# A minibinder against a bacterial AB hydrolase-1 domain-containing protein

## The target surface

The surface that the binder covers on this AB hydrolase-1 domain-containing protein is largely nonpolar. A strand runs through its middle, helices lie on either side, and a short polar loop follows the strand. The structures and the changes in binding described here are all computed; none has been measured.

Target sequence: MLDKIGPAILLTHSQSGPFGWLIADKRPKLVKAIVTIEPSGPPIKNKAGKSSLPWGVSVIPVTYEPAIAMPEELIVAHQPIADSKTLVRCWEQQEPARQLVNLKDIPVLFMVSESSYHAEYDHCTSNWLTQAGVNNDFLRLEQQGIHGNGHMLMLEKNNMEIVKLINSWLLKKTAALN

Starting binder, 74 residues: SLDRLDRLARRLRENPGASFLDSFVDESGDIDAGVVPNPDGETVTLIFLVKNRPIPVIAFFDLPRDRVPAEARR

Structure prediction before any mutation:
């Protein structure tokens, strides 16, 4: 599909979040930006300690440099202390972290809503991306004055304010959107 | 197949959250949309291609299965 359409922006939500990372990994020159809303995560293990995303951002392989063939080659550790009292302790790479080199030049907007169950752990995916060389703008909607949204924010009355925020960000990050 | 997707798009526009999805679609433009069931059996991934832009958007949204017409889920 992307090879037929040409360059595109990916907008992902929830379980489709890893599609954004995987498509961009396969076709980095054709993905001009990623907007991800509460993508599946957190990396490695969930809050309950069960396996979550063994490749960090996906259940299936993504390209790291230095290369790995098995997800167990990622050297990871659990944070000794959470970033704040309301946040989970993330699983992160030990330094030097393997790099997601195919994503490094793609602008990423990462959004989390105030009342979502993602609010306590989505920073873990943002931290993983940053550690892996992928700059991303991590936005908590309440810090933008947009309050009360849950995980299914597209079904909520204020969804147009969220669209305006996305469009504003895209305008800043890509000249081609003008 | 496009008839199925068109009915789905119309029904989503009639639901409380549908206007969010419509805001990425030019009213005069063509929408290519698809529905893929998720492994949990409770949700689907809705895929939109928004073409009437300088750079098109491929959008993926999770929706509860009961917000999707039965014929589109087959």
């Amino acid at each position: 599909m992307l090879d037929k359409i040409g360059p595109a922006i990916l907008l992902t939500h929830s379980q489709s979040g890893p599609f954004g990372w995987l498509i961009a990994d396969k076709r980095p020159k054709l993905v001009k930006a990623i907007v991800t809303i509460e993508p599946s995560g957190p990396p490695i293990k969930n809050k309950a300690g069960k396996s979550s995303l063994p490749w960090g951002v996906s259940v299936i392989p993504v390209t790291y440099e230095p290369a790995i063939a098995m997800p167990e080659e990622l050297i990871v550790a659990h944070q000794p202390i959470a970033d704040s009292k309301t946040l989970v302790r993330c699983w992160e790479q030990q330094e030097p972290a393997r790099q997601l080199v195919n994503l490094k030049d793609i602008p990423v907007l990462f959004m989390v809503s105030e009342s979502s169950y993602h609010a306590e752990y989505d920073h873990c995916t943002s931290n993983w991306l940053t550690q892996a060389g992928v700059n991303n703008d991590f936005l908590r909607l309440e810090q933008q004055g947009i309050h009360g949204n849950g995980h299914m924010l597209m079904l909520e009355k204020n969804n147009m304010e969220i669209v305006k925020l996305i469009n504003s960000w895209l305008l800043k990050k890509t000249a081609a959107l003008n | 197949s496009l008839d199925r997707l068109d009915r789905l798009a119309r029904r989503l526009r009639e639901n409380p959250g549908a206007s969010f999805l419509d805001s990425f679609v030019d009213e005069s433009g063509d929408i290519d949309a698809g529905v893929v069931p998720n492994p949990d059996g409770e949700t689907v991934t809705l895929i939109f291609l928004v073409k009437n832009r300088p750079i098109p958007v491929i959008a993926f949204f999770d929706l509860p299965r009961d917000r999707v017409p039965a014929e589109a889920r087959r």

The target's strand is A8 to H13, and its polar loop includes S14 and Q15. In the starting design, strand 3 of the binder (V57 to L63) lies along the target strand and shares backbone H-bonds with it. Binder helix 2 places F20, S23 and F24 against the target's late helix, around M154 to I166. The binder loop at I55 and P56 sits near the target's I5, I9 and K32.

## Strand 3 and the loop before it

The first mutant carries I58E, A59S and L63V, all on binder strand 3. Computed binding goes down sharply, and the parent sequence is kept. In the parent, I58 touches the target's M1, A8 and L10, A59 touches L11, and L63 touches M154. The mutant has no reliably modelled placement, so its contacts cannot be compared. A likely reason is the negative charge of E58 facing a nonpolar patch, though the three mutations are not separated.

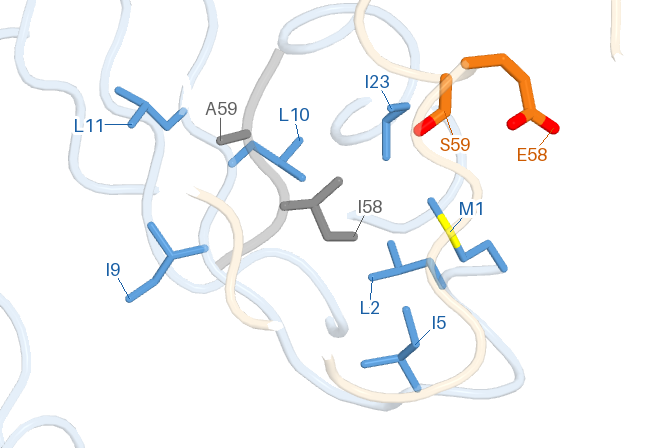
Close-up of I58E and A59S laid onto the parent pose, with old side chains gray, new ones orange, and target residues including M1, I5, L10 and L11 blue. Only one of the repeated predictions is pictured each time, with dashes for its possible hydrogen bonds; a bond that most other predictions lack is treated as absent in the text.

The next mutant combines F20Y on helix 2 with I55M and P56G in the loop. Computed binding goes down, so none of the three is carried forward. F20 starts out against the target's L153, M154, N159, I162 and V163; Y20 keeps no steady contact, and the whole binder shifts. M55 still reaches A8, I9 and K32, while G56 keeps its backbone H-bond with I9 but loses I5. The hydroxyl of Y20 may suit this nonpolar site poorly, but the loop mutations could matter too.

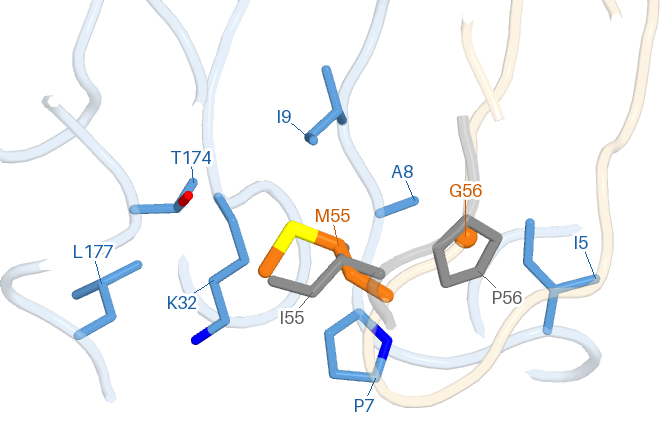
Close-up of I55M and P56G, with target residues including I5, P7, A8, I9 and K32.

## Helix 2 and the strands beside it

A9P, S23P and L63V come together in the following mutant. Computed binding goes up, and all three join the parent sequence. Position 9 has no steady target contact before or after. P23 keeps the contacts of S23 with the target's M160 and V163, and V63 gives up M154 for light contact with M152 and L155. Nearby, F20 gains I166 and F24 gains L170 but loses L11. A nonpolar ring at position 23 plausibly suits its nonpolar neighbors better than a serine hydroxyl does, but no mutant tests it alone.

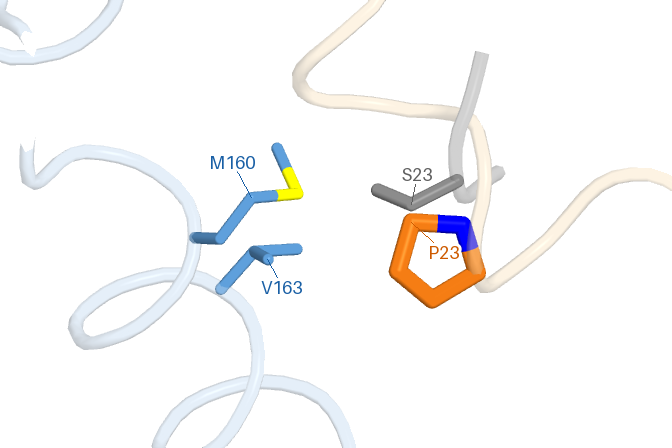
Close-up of S23P, the old binder laid onto the new pose, with target residues M160 and V163.

L49I on strand 2 and F60L on strand 3 make up the next mutant. Computed binding stays about level, and the parent sequence does not change. I49 keeps the target's I5 and adds M1. L60 keeps its backbone H-bonds to L11, H13 and S16, but its shorter side chain no longer reaches T12 or F19. The retained backbone bonds may explain why so little changes.

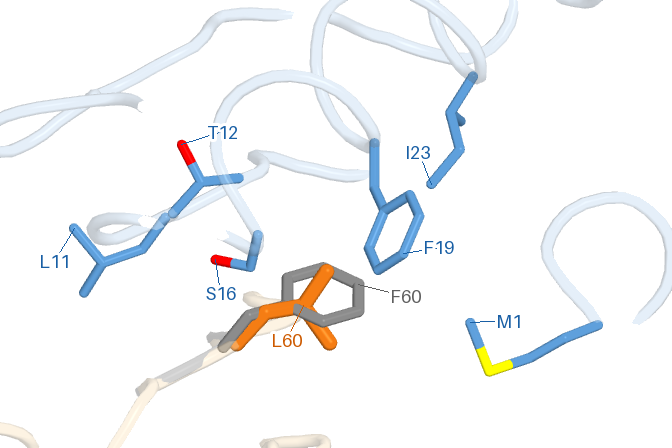
Close-up of F60L, with target residues including L11, T12, S16 and F19.

## The loop at 55 and 56, and its neighbors

The next pair is P56Y and I58A. There is little change in computed binding, and neither mutation is kept. Y56 still touches the target's I5 and has backbone H-bonds with P7 and I9. A58 loses the side-chain contacts with M1, A8 and L10, yet its backbone H-bonds with I9 and L11 remain. Those bonds probably hold the strand in place even when the side chain is small.

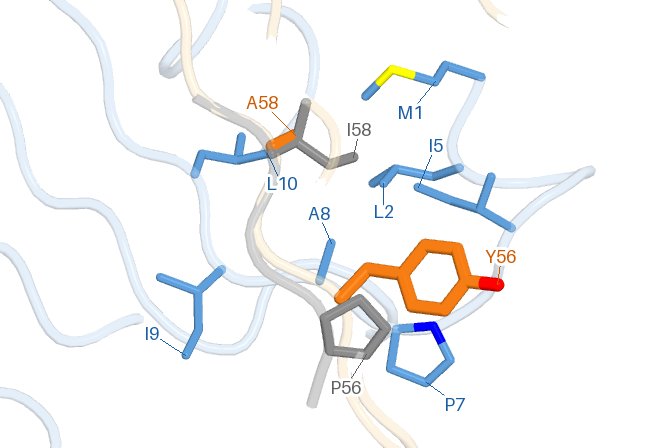
Close-up of I58A and P56Y, with target residues including M1, I5, A8, I9 and L10.

I55V and V57A follow. Computed binding goes down, and the parent sequence stands. V55 keeps A8 and I9 of the target and adds K32, while A57 retains only a light touch on I9. Farther away, F20 loses I166, F24 loses L170 and I58 loses M1. Alanine's shorter reach at 57 may weaken the strand's hold, but the direct contacts do not account for the distant losses.

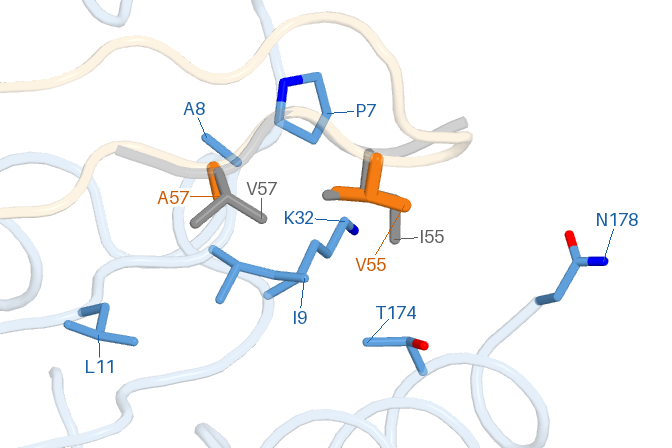
Close-up of I55V and V57A, with target residues including A8, I9, L11 and K32.

The next mutant has N15L, in the loop before helix 2, and I55D. Computed binding goes up, and both mutations enter the parent sequence. L15 makes no steady target contact, although its neighbor P16 now touches the target's L155. D55 gives up A8, keeps I9 and gains K32. Opposite charges on D55 and K32 offer a plausible reason, though N15L may share in the effect.

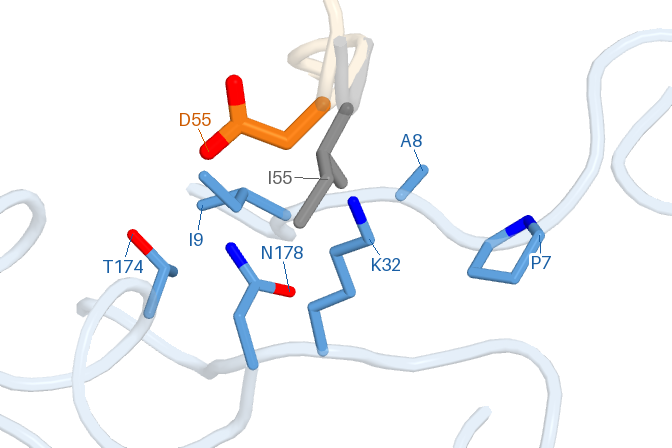
Close-up of I55D, with target residues including A8, I9 and K32.

F20Y is next, together with D55I and R65A. Computed binding goes down sharply, and the parent sequence is retained. F20 had spanned the target's L153, M154, N159, I162, V163 and I166, D55 had met I9 and K32, and R65 had no steady contact. The model finds no dependable placement for the mutant, so nothing can be compared directly. The added hydroxyl at 20 and the lost acid near K32 are both possible causes.

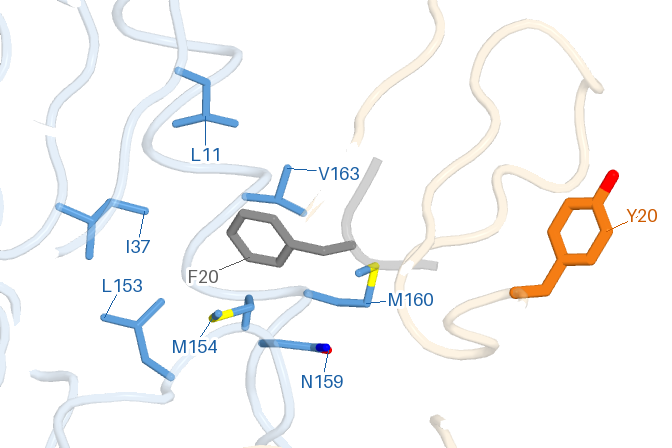
Close-up of F20Y laid onto the parent pose, with target residues including L153, M154, N159 and V163.

## Helix ends and the strand's two faces

P16L and I58Y are paired next. Computed binding is about the same, and the parent sequence carries on without them. L16 only grazes the target's L155, where P16 had a fuller contact. Y58 keeps I5, A8 and L10, adds L2, and retains the backbone H-bonds with I9 and L11. The larger ring apparently fits here, but its extra contact brings no clear predicted gain.

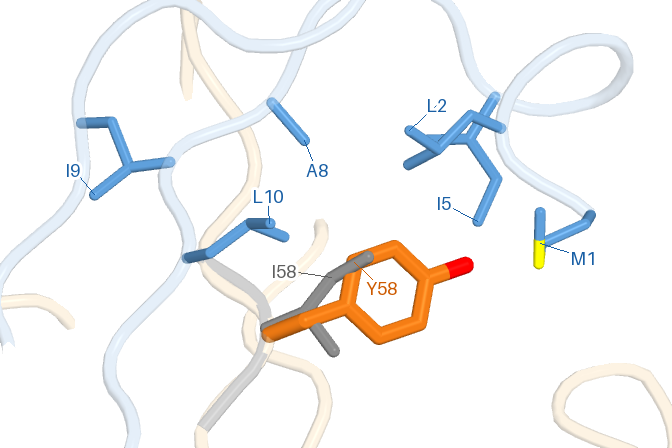
Close-up of I58Y, with target residues including L2, I5, A8 and L10.

The following mutant places prolines at two helix positions, L2P in helix 1 and S19P in helix 2. Computed binding goes up, and both prolines are carried forward. P2, like L2, has no steady target contact. P19 grazes the target's M160, whereas S19 had grazed both N159 and M160. The contacts do not explain the gain; proline's rigidity may steady the binder itself.

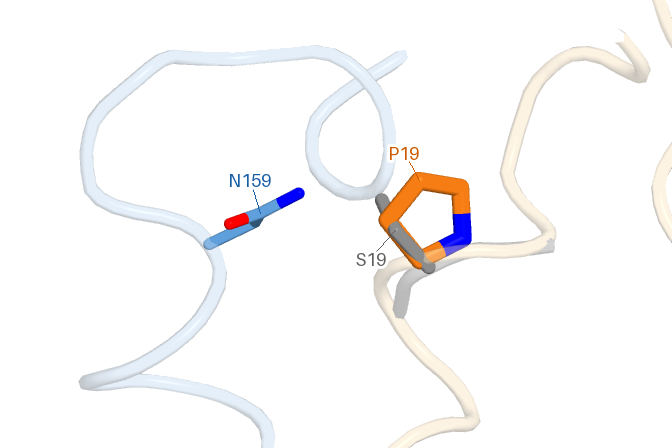
Close-up of S19P, with target residue N159.

D62K at the end of strand 3 comes with R67I in the loop beyond. Computed binding goes down, and neither is adopted. D62 has a backbone H-bond to the target's H13 and side-chain contact with S14 and Q15. K62 keeps only Q15, now with an H-bond to it, and I67 loses a light touch on L155. Reversing the charge at 62 seems to suit this polar loop less well, though R67I is not ruled out.

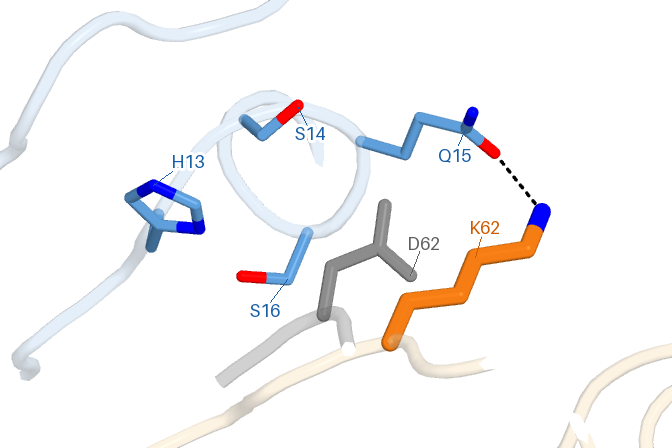
Close-up of D62K, with target residues H13, S14, Q15 and S16.

## The aromatic side chains

F20I, N38T and T43Y form the next mutant. Computed binding goes down sharply, and the parent sequence holds. I20 touches only V163 of the five target residues that F20 reaches: M154, N159, I162, V163 and I166. T38 grazes Q15 as N38 did, while Y43 trades an H-bond to Q15 for contact with M152. The smaller side chain at 20 probably fills the site poorly, with the change at 43 a possible second cause.

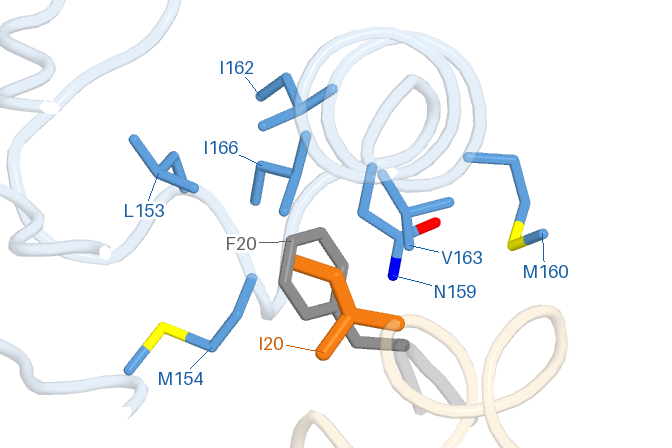
Close-up of F20I, with target residues including M154, N159, I162, V163 and I166.

F60Y and F61L, neighbors on strand 3, come next. Computed binding barely moves, and the parent sequence is unchanged. Y60 keeps every listed contact of F60: T12, S16 and F19 of the target, plus the backbone H-bonds to L11, H13 and S16. L61 loses L11 but keeps M154. Tyrosine is close to phenylalanine in size and shape, which fits the small effect.

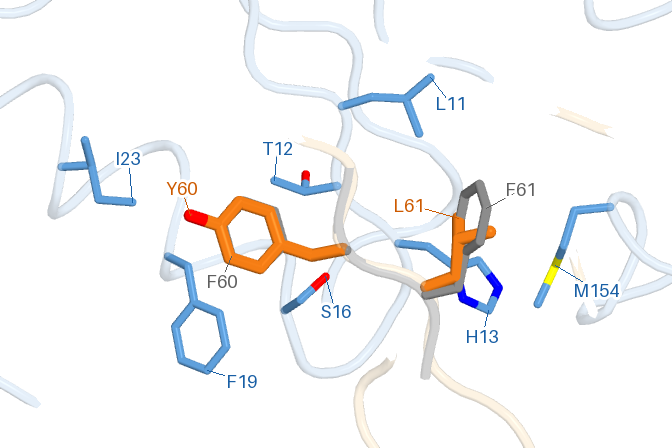
Close-up of F60Y and F61L, with target residues including L11, T12, S16, F19 and M154.

The next mutant joins L21A, F60M and D62I. Computed binding goes down sharply, and all three are dropped. The binder shifts on the target. M60 loses the backbone H-bond with H13 and turns to L10, F19 and I23; I62 also loses its backbone H-bond to H13, and A21 loses a faint touch on L11. F20 comes away from M154 and N159. Replacing the acid at 62 with a nonpolar side chain may contribute, but the mutations are not separated.

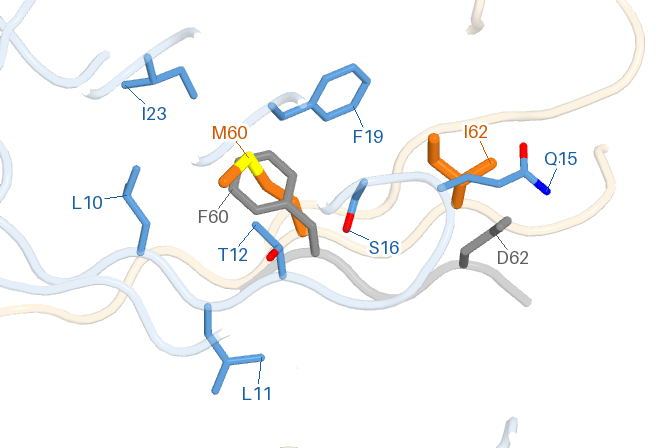
Close-up of F60M and D62I, with target residues including L10, Q15, S16, F19 and I23.

F20V is then tried with A59L. Computed binding goes down sharply, leaving the parent sequence in place. V20 has no steady target contact at all, whereas L59 still touches L11 as A59 did. F24 also loses V163 and N167. Valine is probably too small to fill the space left by the phenylalanine ring.

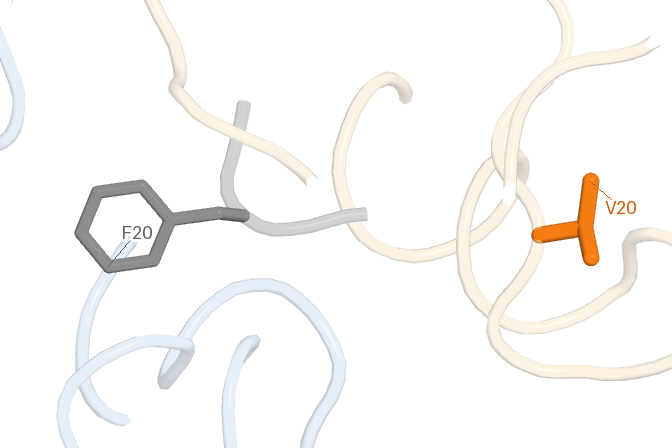
Close-up of F20V, the old binder laid onto the new pose, with no target residue near enough to be drawn.

F20R arrives with D66E. Again computed binding drops sharply, and the parent sequence remains. R20 touches only the target's M160, and P16 loses L155. Position 66 has no steady contact in either version. A positive charge in this mostly nonpolar site is the likely problem.

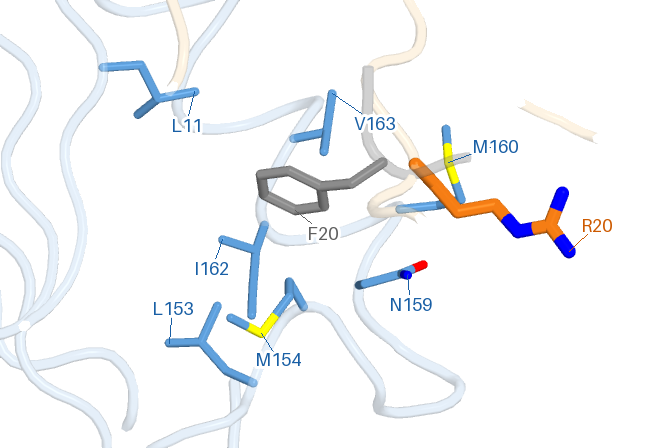
Close-up of F20R, with target residues including M154, N159, M160, I162 and V163.

Another mutant pairs P16R with F20Y. The result is a sharp fall in computed binding, and neither mutation is kept. R16 loses the target's L155, and Y20 touches L155 in place of the five residues that F20 covers. The binder shifts, and F24 loses V163, N167 and L170. The hydroxyl at 20 may again be poorly placed, though P16R could add to the loss.

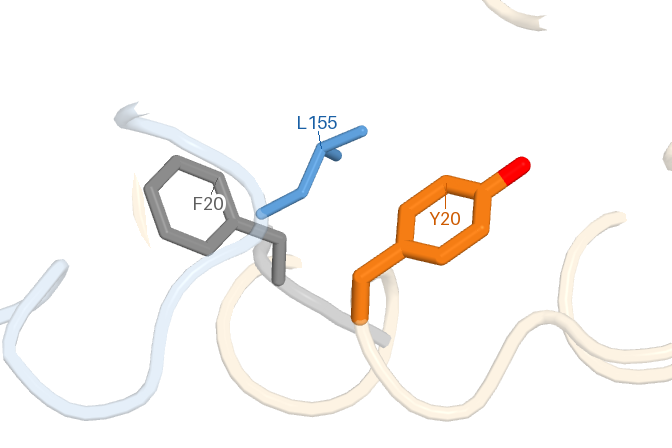
Close-up of F20Y, the old binder laid onto the new pose, with target residue L155.

## The final sequence

The best design overall is the parent sequence that gained L2P and S19P. It also carries A9P, S23P, L63V, N15L and I55D, and its computed binding is far above that of the starting design.

Final binder: SPDRLDRLPRRLRELPGAPFLDPFVDESGDIDAGVVPNPDGETVTLIFLVKNRPDPVIAFFDVPRDRVPAEARR

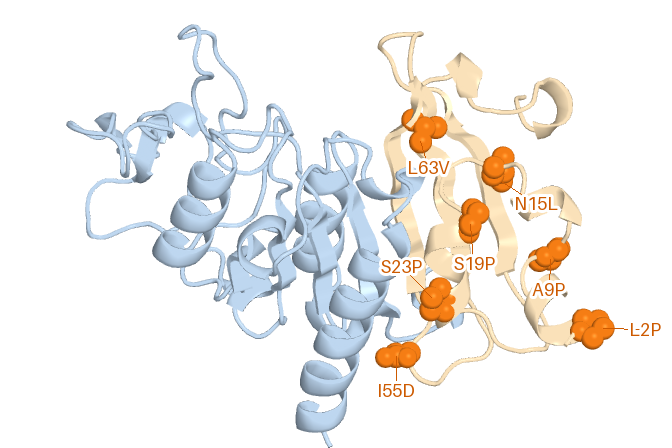
The whole final complex, with the target pale blue, the binder pale orange, and the side chains that differ from the start as orange spheres.

## What this target wants from a binder

The predictions favor a phenylalanine at position 20, set against the target's M154, N159, I162, V163 and I166. Tyrosine, isoleucine, valine and arginine there all come with lower computed binding, although always alongside other mutations. F24 extends the same nonpolar contact, and proline at 23 is compatible with it.

Along strand 3, the backbone H-bonds to the target's I9, L11 and H13 look more important than the exact side chains. Position 58 accepts alanine or tyrosine with little change, while glutamate appears in a mutant that falls sharply. Position 60 accepts leucine or tyrosine; methionine appears only in a poor combination.

Charge seems to help at the edges. An acid at 55 suits the target's K32, and an acid at 62 suits the loop at S14 and Q15, where lysine and isoleucine both accompany losses. The predictions therefore favor a large aromatic ring at the center of the helix contact, an unbroken strand pairing, and acids kept to the rim. They advise against charge within the nonpolar patches and small side chains at position 20. The prolines at 2, 9 and 19 accompany gains that target contacts do not explain, so they are weaker guides.